# Design review: a minibinder against a DUF4262 domain-containing protein

The target is a DUF4262 domain-containing protein from Actinomycetota.

Target sequence: MSELQYEPMEHMEKLQWMLDTNGWGIEPVKPITGDSPRAGYSYTFGLKSLIGYPDLAIFGLAPAAARGLLDLIITHLRSGGELPVGQPFNGLLDNDLVSVLVDVALPRHAALFPTLPLIYKNDEWQVRQFIWPDRSGALPWDDTWPEELRFAQPILNSF

Starting binder: MTTKEELYALYDLYMGAKGNPLLQEVAEDYKEMFEAAKDPKVKKVILEMFLIFYEQVGKRKLRQ

The two are predicted to dock like this:
Amino acid sequence: MSELQYEPMEHMEKLQWMLDTNGWGIEPVKPITGDSPRAGYSYTFGLKSLIGYPDLAIFGLAPAAARGLLDLIITHLRSGGELPVGQPFNGLLDNDLVSVLVDVALPRHAALFPTLPLIYKNDEWQVRQFIWPDRSGALPWDDTWPEELRFAQPILNSF
Amino acid sequence: MTTKEELYALYDLYMGAKGNPLLQEVAEDYKEMFEAAKDPKVKKVILEMFLIFYEQVGKRKLRQ
Repeated sequence: MSELQYEPMEHMEKLQWMLDTNGWGIEPVKPITGDSPRAGYSYTFGLKSLIGYPDLAIFGLAPAAARGLLDLIITHLRSGGELPVGQPFNGLLDNDLVSVLVDVALPRHAALFPTLPLIYKNDEWQVRQFIWPDRSGALPWDDTWPEELRFAQPILNSF
Repeated sequence: MTTKEELYALYDLYMGAKGNPLLQEVAEDYKEMFEAAKDPKVKKVILEMFLIFYEQVGKRKLRQ
């Protein structure tokens, strides 16, 4: 017998308030520990409707750090700026450190973003993952990426 | 310096950053994550994540 799953009414009201007030919001998700662990992450909701851009996800960073970076990205996009997908770019982080955006492989990873089907009421939404470097400028696919960080930033662009 | 001492030194530095509530919220988040973690290896990862943010975003802002 399967258990029913539903969003608490106060959570749905908070999501709608963020949409009504700002046009978008951020959902922080705590890490899962145990037998099937998963890193914590934050993702946006509402960007599709607000500016016609995929929603964004960041893994491994604390919620306030993710919010700070997401605000920078969204401010740039709302000013009419563009960011490449799949190619390193600088200008968001201090120094010449690079970041990467990748398209999340959906529907494989759709279960990570339950707020999106709730607010959009369809399956036409998309997500891009913002990929941050370590302190040396290494990205997760580089040979020098620290082993201890491998869990923190899974890369979701493959099926 | 121990992992704990380094974490709290960075926390104290961030909490002294008047006029930048984002940096203070970041420090509170990492402190909470650090204190909740039981495994010393996880505590070291949390410190490393805080250092990443410090080196790439926070350090320059703290000097202002």

All structures and binding changes here are computed predictions, not measurements.

## 1. Mutant D29P

Against the starting design, D29P is predicted to leave a far poorer binder. In the binder's second helix, Asp29 rests on the target's Ala62 and Pro63 and hydrogen-bonds to the backbone of Ala64. The mutant has no reliable docked position. Proline cannot make that bond and tends to disrupt helices, and either could explain the loss.

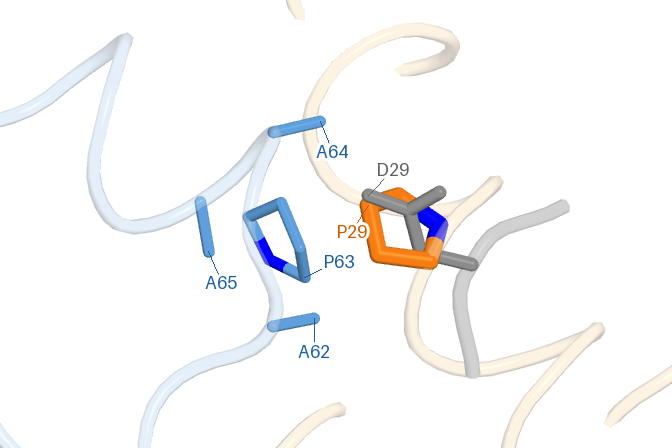
D29P laid onto the earlier design's pose near target Ala62, Pro63, Ala64 and Ala65, with the old side chain gray, the new one orange and the target's residues blue. Dashes in these pictures mark polar contacts in a single prediction; only those that persist from model to model count as bonds in the text.

## 2. Mutant L22F/D29L/E48V/F53Q

The L22F/D29L/E48V/F53Q mutant looks like a large step backward in the model, which cannot place it confidently. The edits remove the side chains behind Asp29's hydrogen bond and Glu48's salt bridge to target Arg135. They also alter Leu22, which lies against target Ala64 and Gly68, and Phe53, which covers Ala65. No single edit can be blamed.

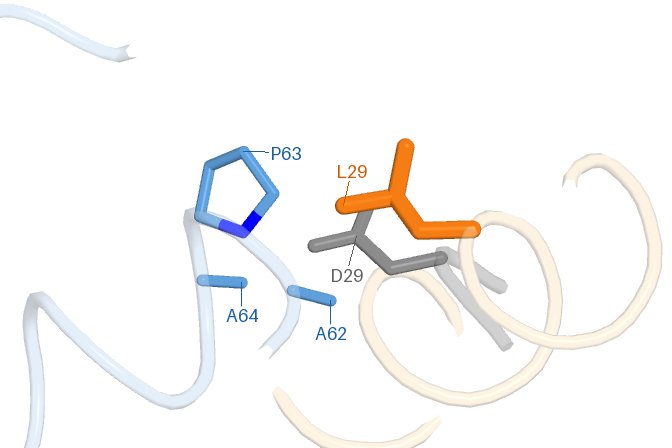
D29L beside target Ala62, Pro63 and Ala64.

## 3. Mutant M49L

Computed against the running best, M49L is strongly positive for binding. In the binder's third helix, Met49 touches target Gly60, Leu61 and Trp132. Leu49 keeps only Trp132, while binder Glu55 gains a hydrogen bond to target Asn95. The shorter, less flexible leucine may seat the helix better, though the contacts alone do not explain so large a gain. M49L is carried forward.

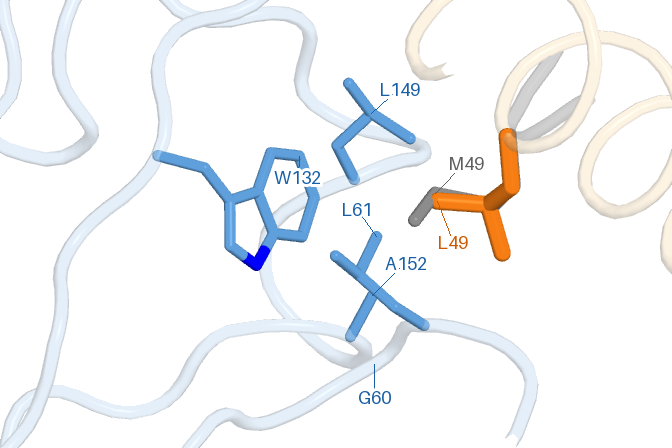
M49L among target Gly60, Leu61, Trp132, Leu149 and Ala152.

## 4. Mutant Y30W

Y30W is expected to impair binding severely. Binder Tyr30, in the second helix, lies against target Ala62 and Ala65 and hydrogen-bonds to the Ala62 backbone. Tryptophan keeps the packing and adds Leu61, but loses the bond. This suggests that a well-placed hydroxyl is worth more here than a larger ring.

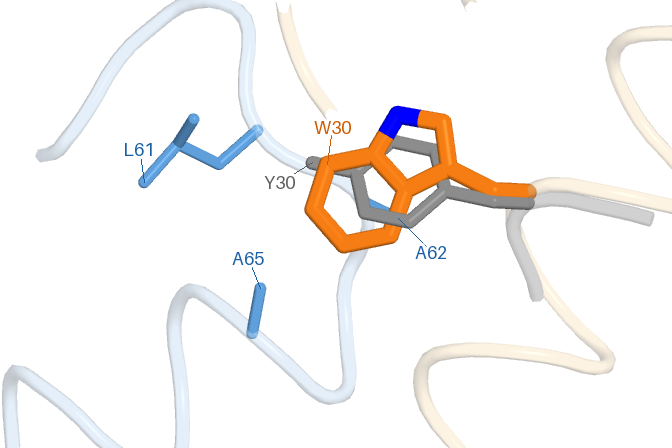
Y30W next to target Leu61, Ala62 and Ala65.

## 5. Mutant E25K/D29S/Y30Q/E48Y

If E25K/D29S/Y30Q/E48Y is applied, predicted binding goes down sharply, and no dependable pose remains. Binder Glu25 forms a salt bridge with target Arg67, which lysine would be expected to repel. The other edits replace both side chains that bond to the backbone of target Ala62 and Ala64, and remove the acid facing Arg135. Their separate costs are unknown.

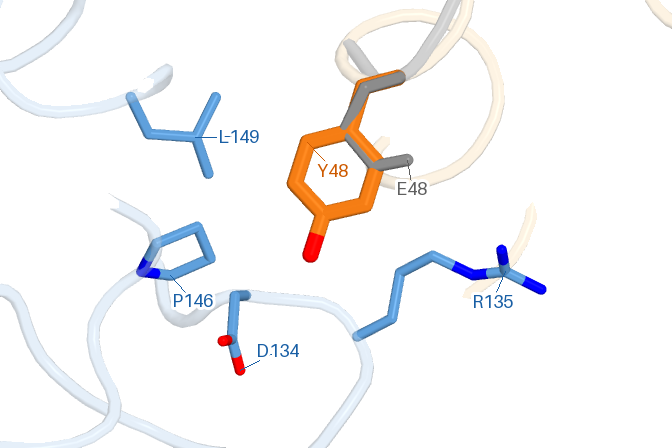
E48Y near target Asp134, Arg135, Pro146 and Leu149.

## 6. Mutant L22F/D29N/Y30W/E55D

Per the model, binding after L22F/D29N/Y30W/E55D moves far downward. Binder Phe22 keeps target Gly68 but loses Ala64, and Asn29 preserves the bond to the Ala64 backbone. Asp55 gives up a hydrogen bond to target Asn95 and pairs with Arg135, which loses its bridge to binder Glu48. Trp30 again lacks the bond to Ala62, and since Y30W is so costly alone, it may account for much of the drop.

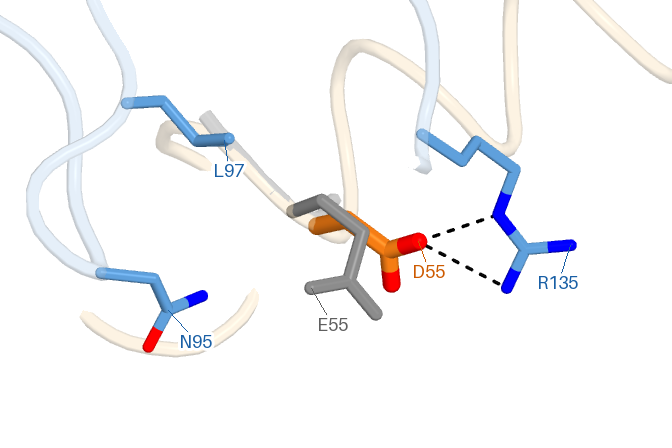
E55D with target Asn95, Leu97 and Arg135.

## 7. Mutant Q56M

Against the running best, Q56M is predicted to give a better binder. At the end of the binder's third helix, Gln56 touches target Leu93 and makes a backbone-to-backbone hydrogen bond with Asp94. Methionine keeps both and also reaches Leu69 and Trp132. These nonpolar surroundings may be a poor home for glutamine's long polar side chain. Q56M joins the running best.

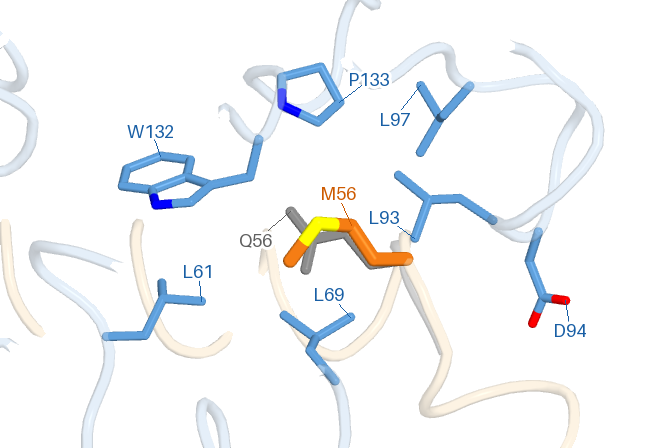
Q56M amid target Leu69, Leu93, Asp94, Trp132 and Pro133.

## 8. Mutant Y14F/P21K/D29Q/K61M

The Y14F/P21K/D29Q/K61M mutant looks like an improvement in the prediction. Binder Gln29 keeps the hydrogen bond to target Ala64 and shifts its packing from Ala62 to Pro63 and Ala64. Positions 14 and 21 make no lasting target contact before or after, and Met61, in the fourth helix, only grazes target Gly68. Binder Ile52 loses touch with Arg135. The contacts do not show which edit helps, and all four are carried forward.

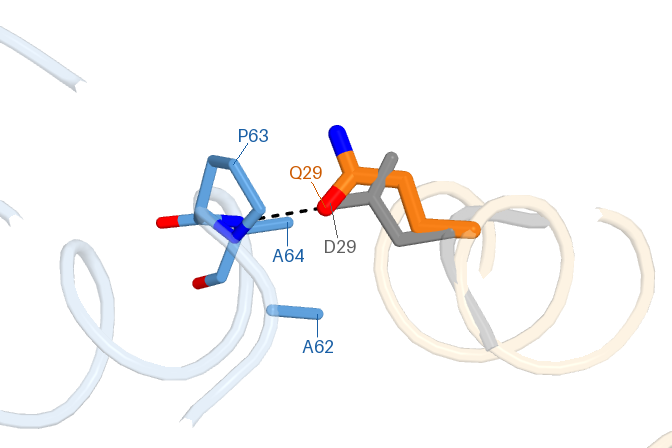
D29Q alongside target Ala62, Pro63 and Ala64.

## 9. Mutant M56S

Computed against the running best, M56S is about flat for binding. Serine loses target Trp132 and Pro133 but keeps Leu93 and the backbone bond to Asp94. Binder Glu55 trades a hydrogen bond to Asn95 for a salt bridge with Arg135. Methionine's extra packing therefore seems dispensable, and its earlier gain may owe more to removing glutamine. Met56 stays.

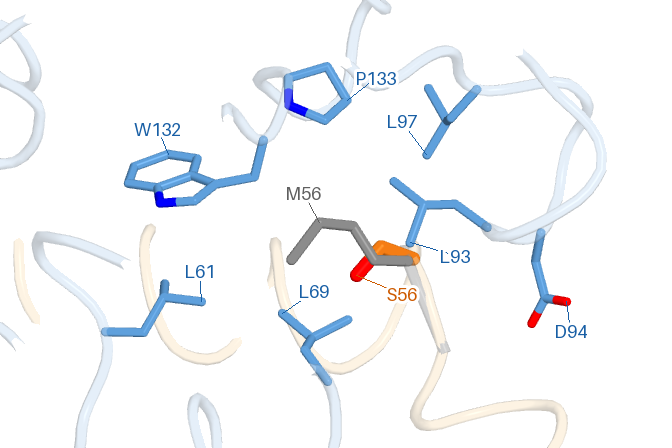
M56S amid target Leu93, Asp94, Trp132 and Pro133.

## 10. Mutant Q29F/E48Q/I52H/R60H

Q29F/E48Q/I52H/R60H is expected to weaken binding greatly, and its placement on the target is uncertain. In the running best, binder Arg60 reaches from the fourth helix to hydrogen-bond with the backbone of target Leu92 and form a salt bridge with Asp94. Histidine is shorter and mostly uncharged. The mutant also makes Ile52 polar where it meets target Trp132 and Asp134, removes the amide bonding to Ala64, and neutralizes Glu48. Several losses could be adding up.

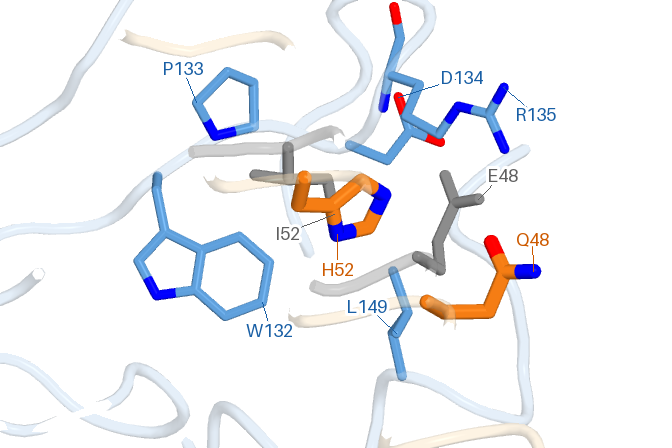
I52H and E48Q near target Trp132, Asp134, Arg135 and Leu149.

## 11. Mutant K59E

With K59E applied, predicted binding stays about level. Lysine and glutamate at this fourth-helix position both just brush target Asp94 and Asn95, probably too lightly for the charge reversal to matter. Lys59 stays.

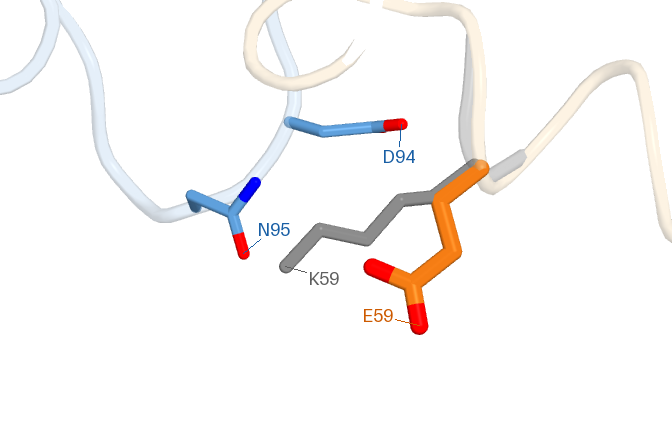
K59E beside target Asp94 and Asn95.

## 12. Mutant V57L

Per the model, binding after V57L moves neither up nor down appreciably. Val57, in the loop after the binder's third helix, touches target Leu69. Leucine adds Gly68, while binder Tyr30 loses contact with Ala65. Either aliphatic side chain appears to serve, and Val57 is retained.

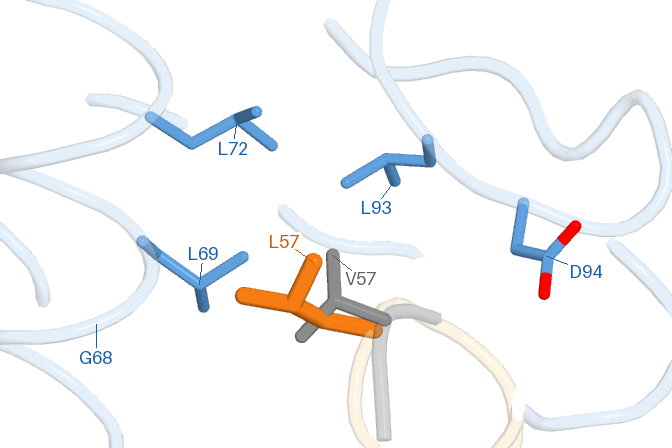
V57L against target Gly68, Leu69, Leu72 and Leu93.

## 13. Mutant E48Y

Against the running best, E48Y is predicted to leave the binder essentially unchanged. Tyrosine replaces this third-helix salt bridge with a hydrogen bond to the backbone of target Arg135 and packing against Arg135 and Leu149. Binder Glu55 takes over the bridge, perhaps compensating, and loses a bond to Asn95. E48Y is not kept, but it seems unlikely to explain mutant 5's loss by itself.

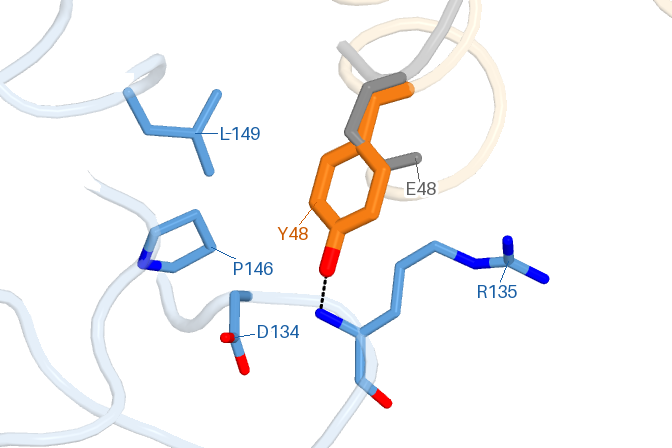
E48Y with target Asp134, Arg135, Pro146 and Leu149.

## 14. Mutant E48K

Honestly, the E48K mutant looks like a wash in the model. Lysine pairs with target Glu148 instead of Arg135 and touches Leu149, while binder Glu55 again bridges to Arg135. With both charges available on the target nearby, this position seems able to take either sign. Glu48 stays.

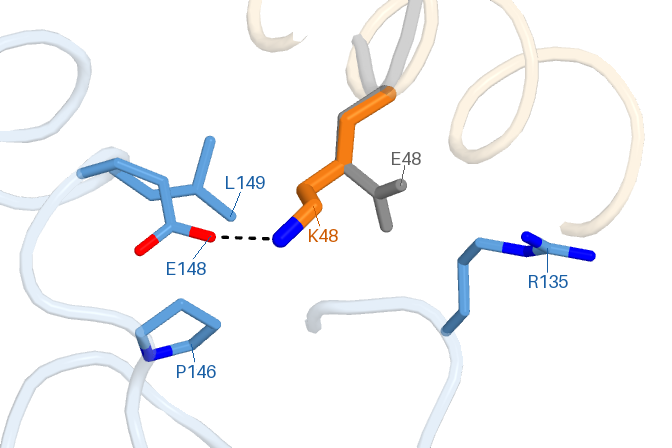
E48K among target Arg135, Glu148 and Leu149.

## 15. Mutant Q29D

The computed outcome of Q29D is roughly flat for binding. The restored binder aspartate moves its packing back to target Ala62 and keeps the hydrogen bond to the Ala64 backbone. That shared bond may be why the two side chains are interchangeable, and D29Q alone is unlikely to explain mutant 8's gain. Gln29 is retained.

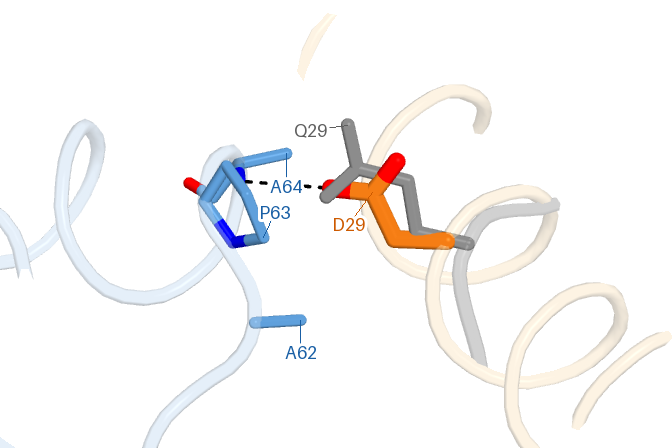
Q29D next to target Ala62, Pro63 and Ala64.

## 16. Mutant E48A

E48A probably makes little difference to modelled binding. Alanine loses the salt bridge and only skims target Leu149, while binder Glu55 once more pairs with Arg135. The Glu48 bridge appears replaceable, at least with Glu55 nearby. The edit is not kept.

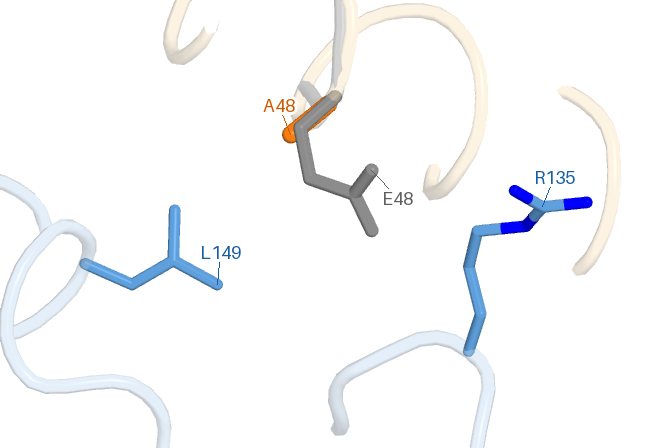
E48A near target Arg135 and Leu149.

## 17. Mutant L51M

If L51M is applied, binding is expected to stay about the same. Both leucine and methionine lie against target Arg135 from the binder's third helix, presumably offering similar nonpolar surface. Leu51 stays.

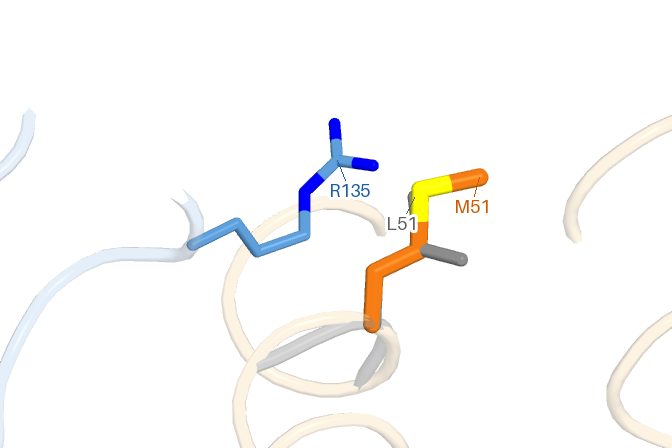
L51M beside target Arg135.

## 18. Mutant E48D

Per the model, E48D leaves binding about where it is. The shorter acid still bridges to target Arg135, and binder Leu49 and Ile52 gain contacts with Leu149 and Arg135 respectively, without evident benefit. Glu48 is retained.

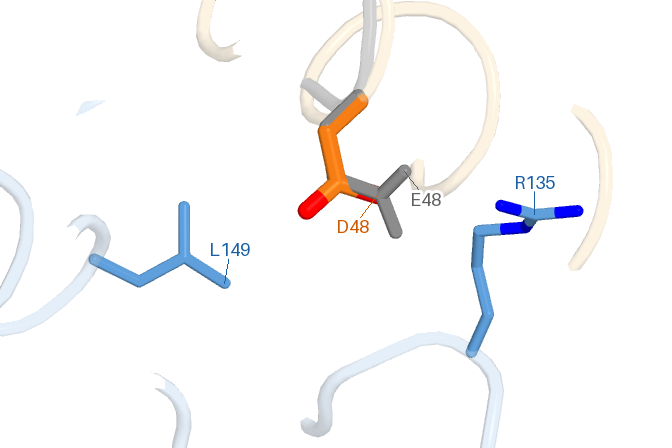
E48D with target Arg135 and Leu149.

## The best design and what the target wants

The best design is mutant 8, which carries Y14F/P21K/D29Q/M49L/Q56M/K61M. It is predicted to bind far better than the start, with a confidently modelled interface.

Final binder: MTTKEELYALYDLFMGAKGNKLLQEVAEQYKEMFEAAKDPKVKKVILELFLIFYEMVGKRMLRQ

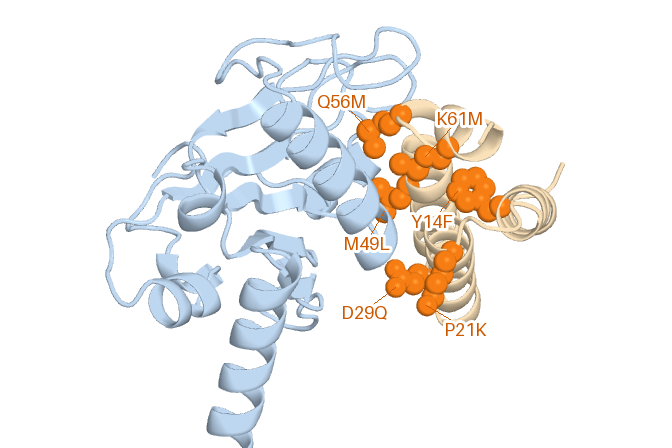
The whole final complex, with the target pale blue, the binder pale orange and the side chains that differ from the start as orange spheres.

Along the binder's second helix, the predictions favor hydrogen bonds to the target backbone: Tyr30 to Ala62, and Asp or Gln at 29 to Ala64. Leu22, Val26 and Met33 pack around these bonds, and Glu25 pairs with target Arg67. Avoid proline at 29 and tryptophan at 30.

On the third helix, they favor leucine over methionine at 49, against target Trp132, which is the largest gain from a single edit. At 56, methionine beats glutamine, though serine does about as well as methionine, and all three keep the backbone bond to target Asp94.

Binder Ile52 on target Trp132, Phe53 on Ala65, Glu55 near Asn95 and Arg135, and Arg60 on Asp94 also carry the modelled interface. Like Leu22 and Glu25, they change only within combinations that fare badly, so keeping them is prudent but their individual worth is untested. Position 48 accepts acidic, basic, aromatic or small side chains, 51 and 57 accept the similar nonpolar replacements tried, and 59 takes either charge, all without predicted gain.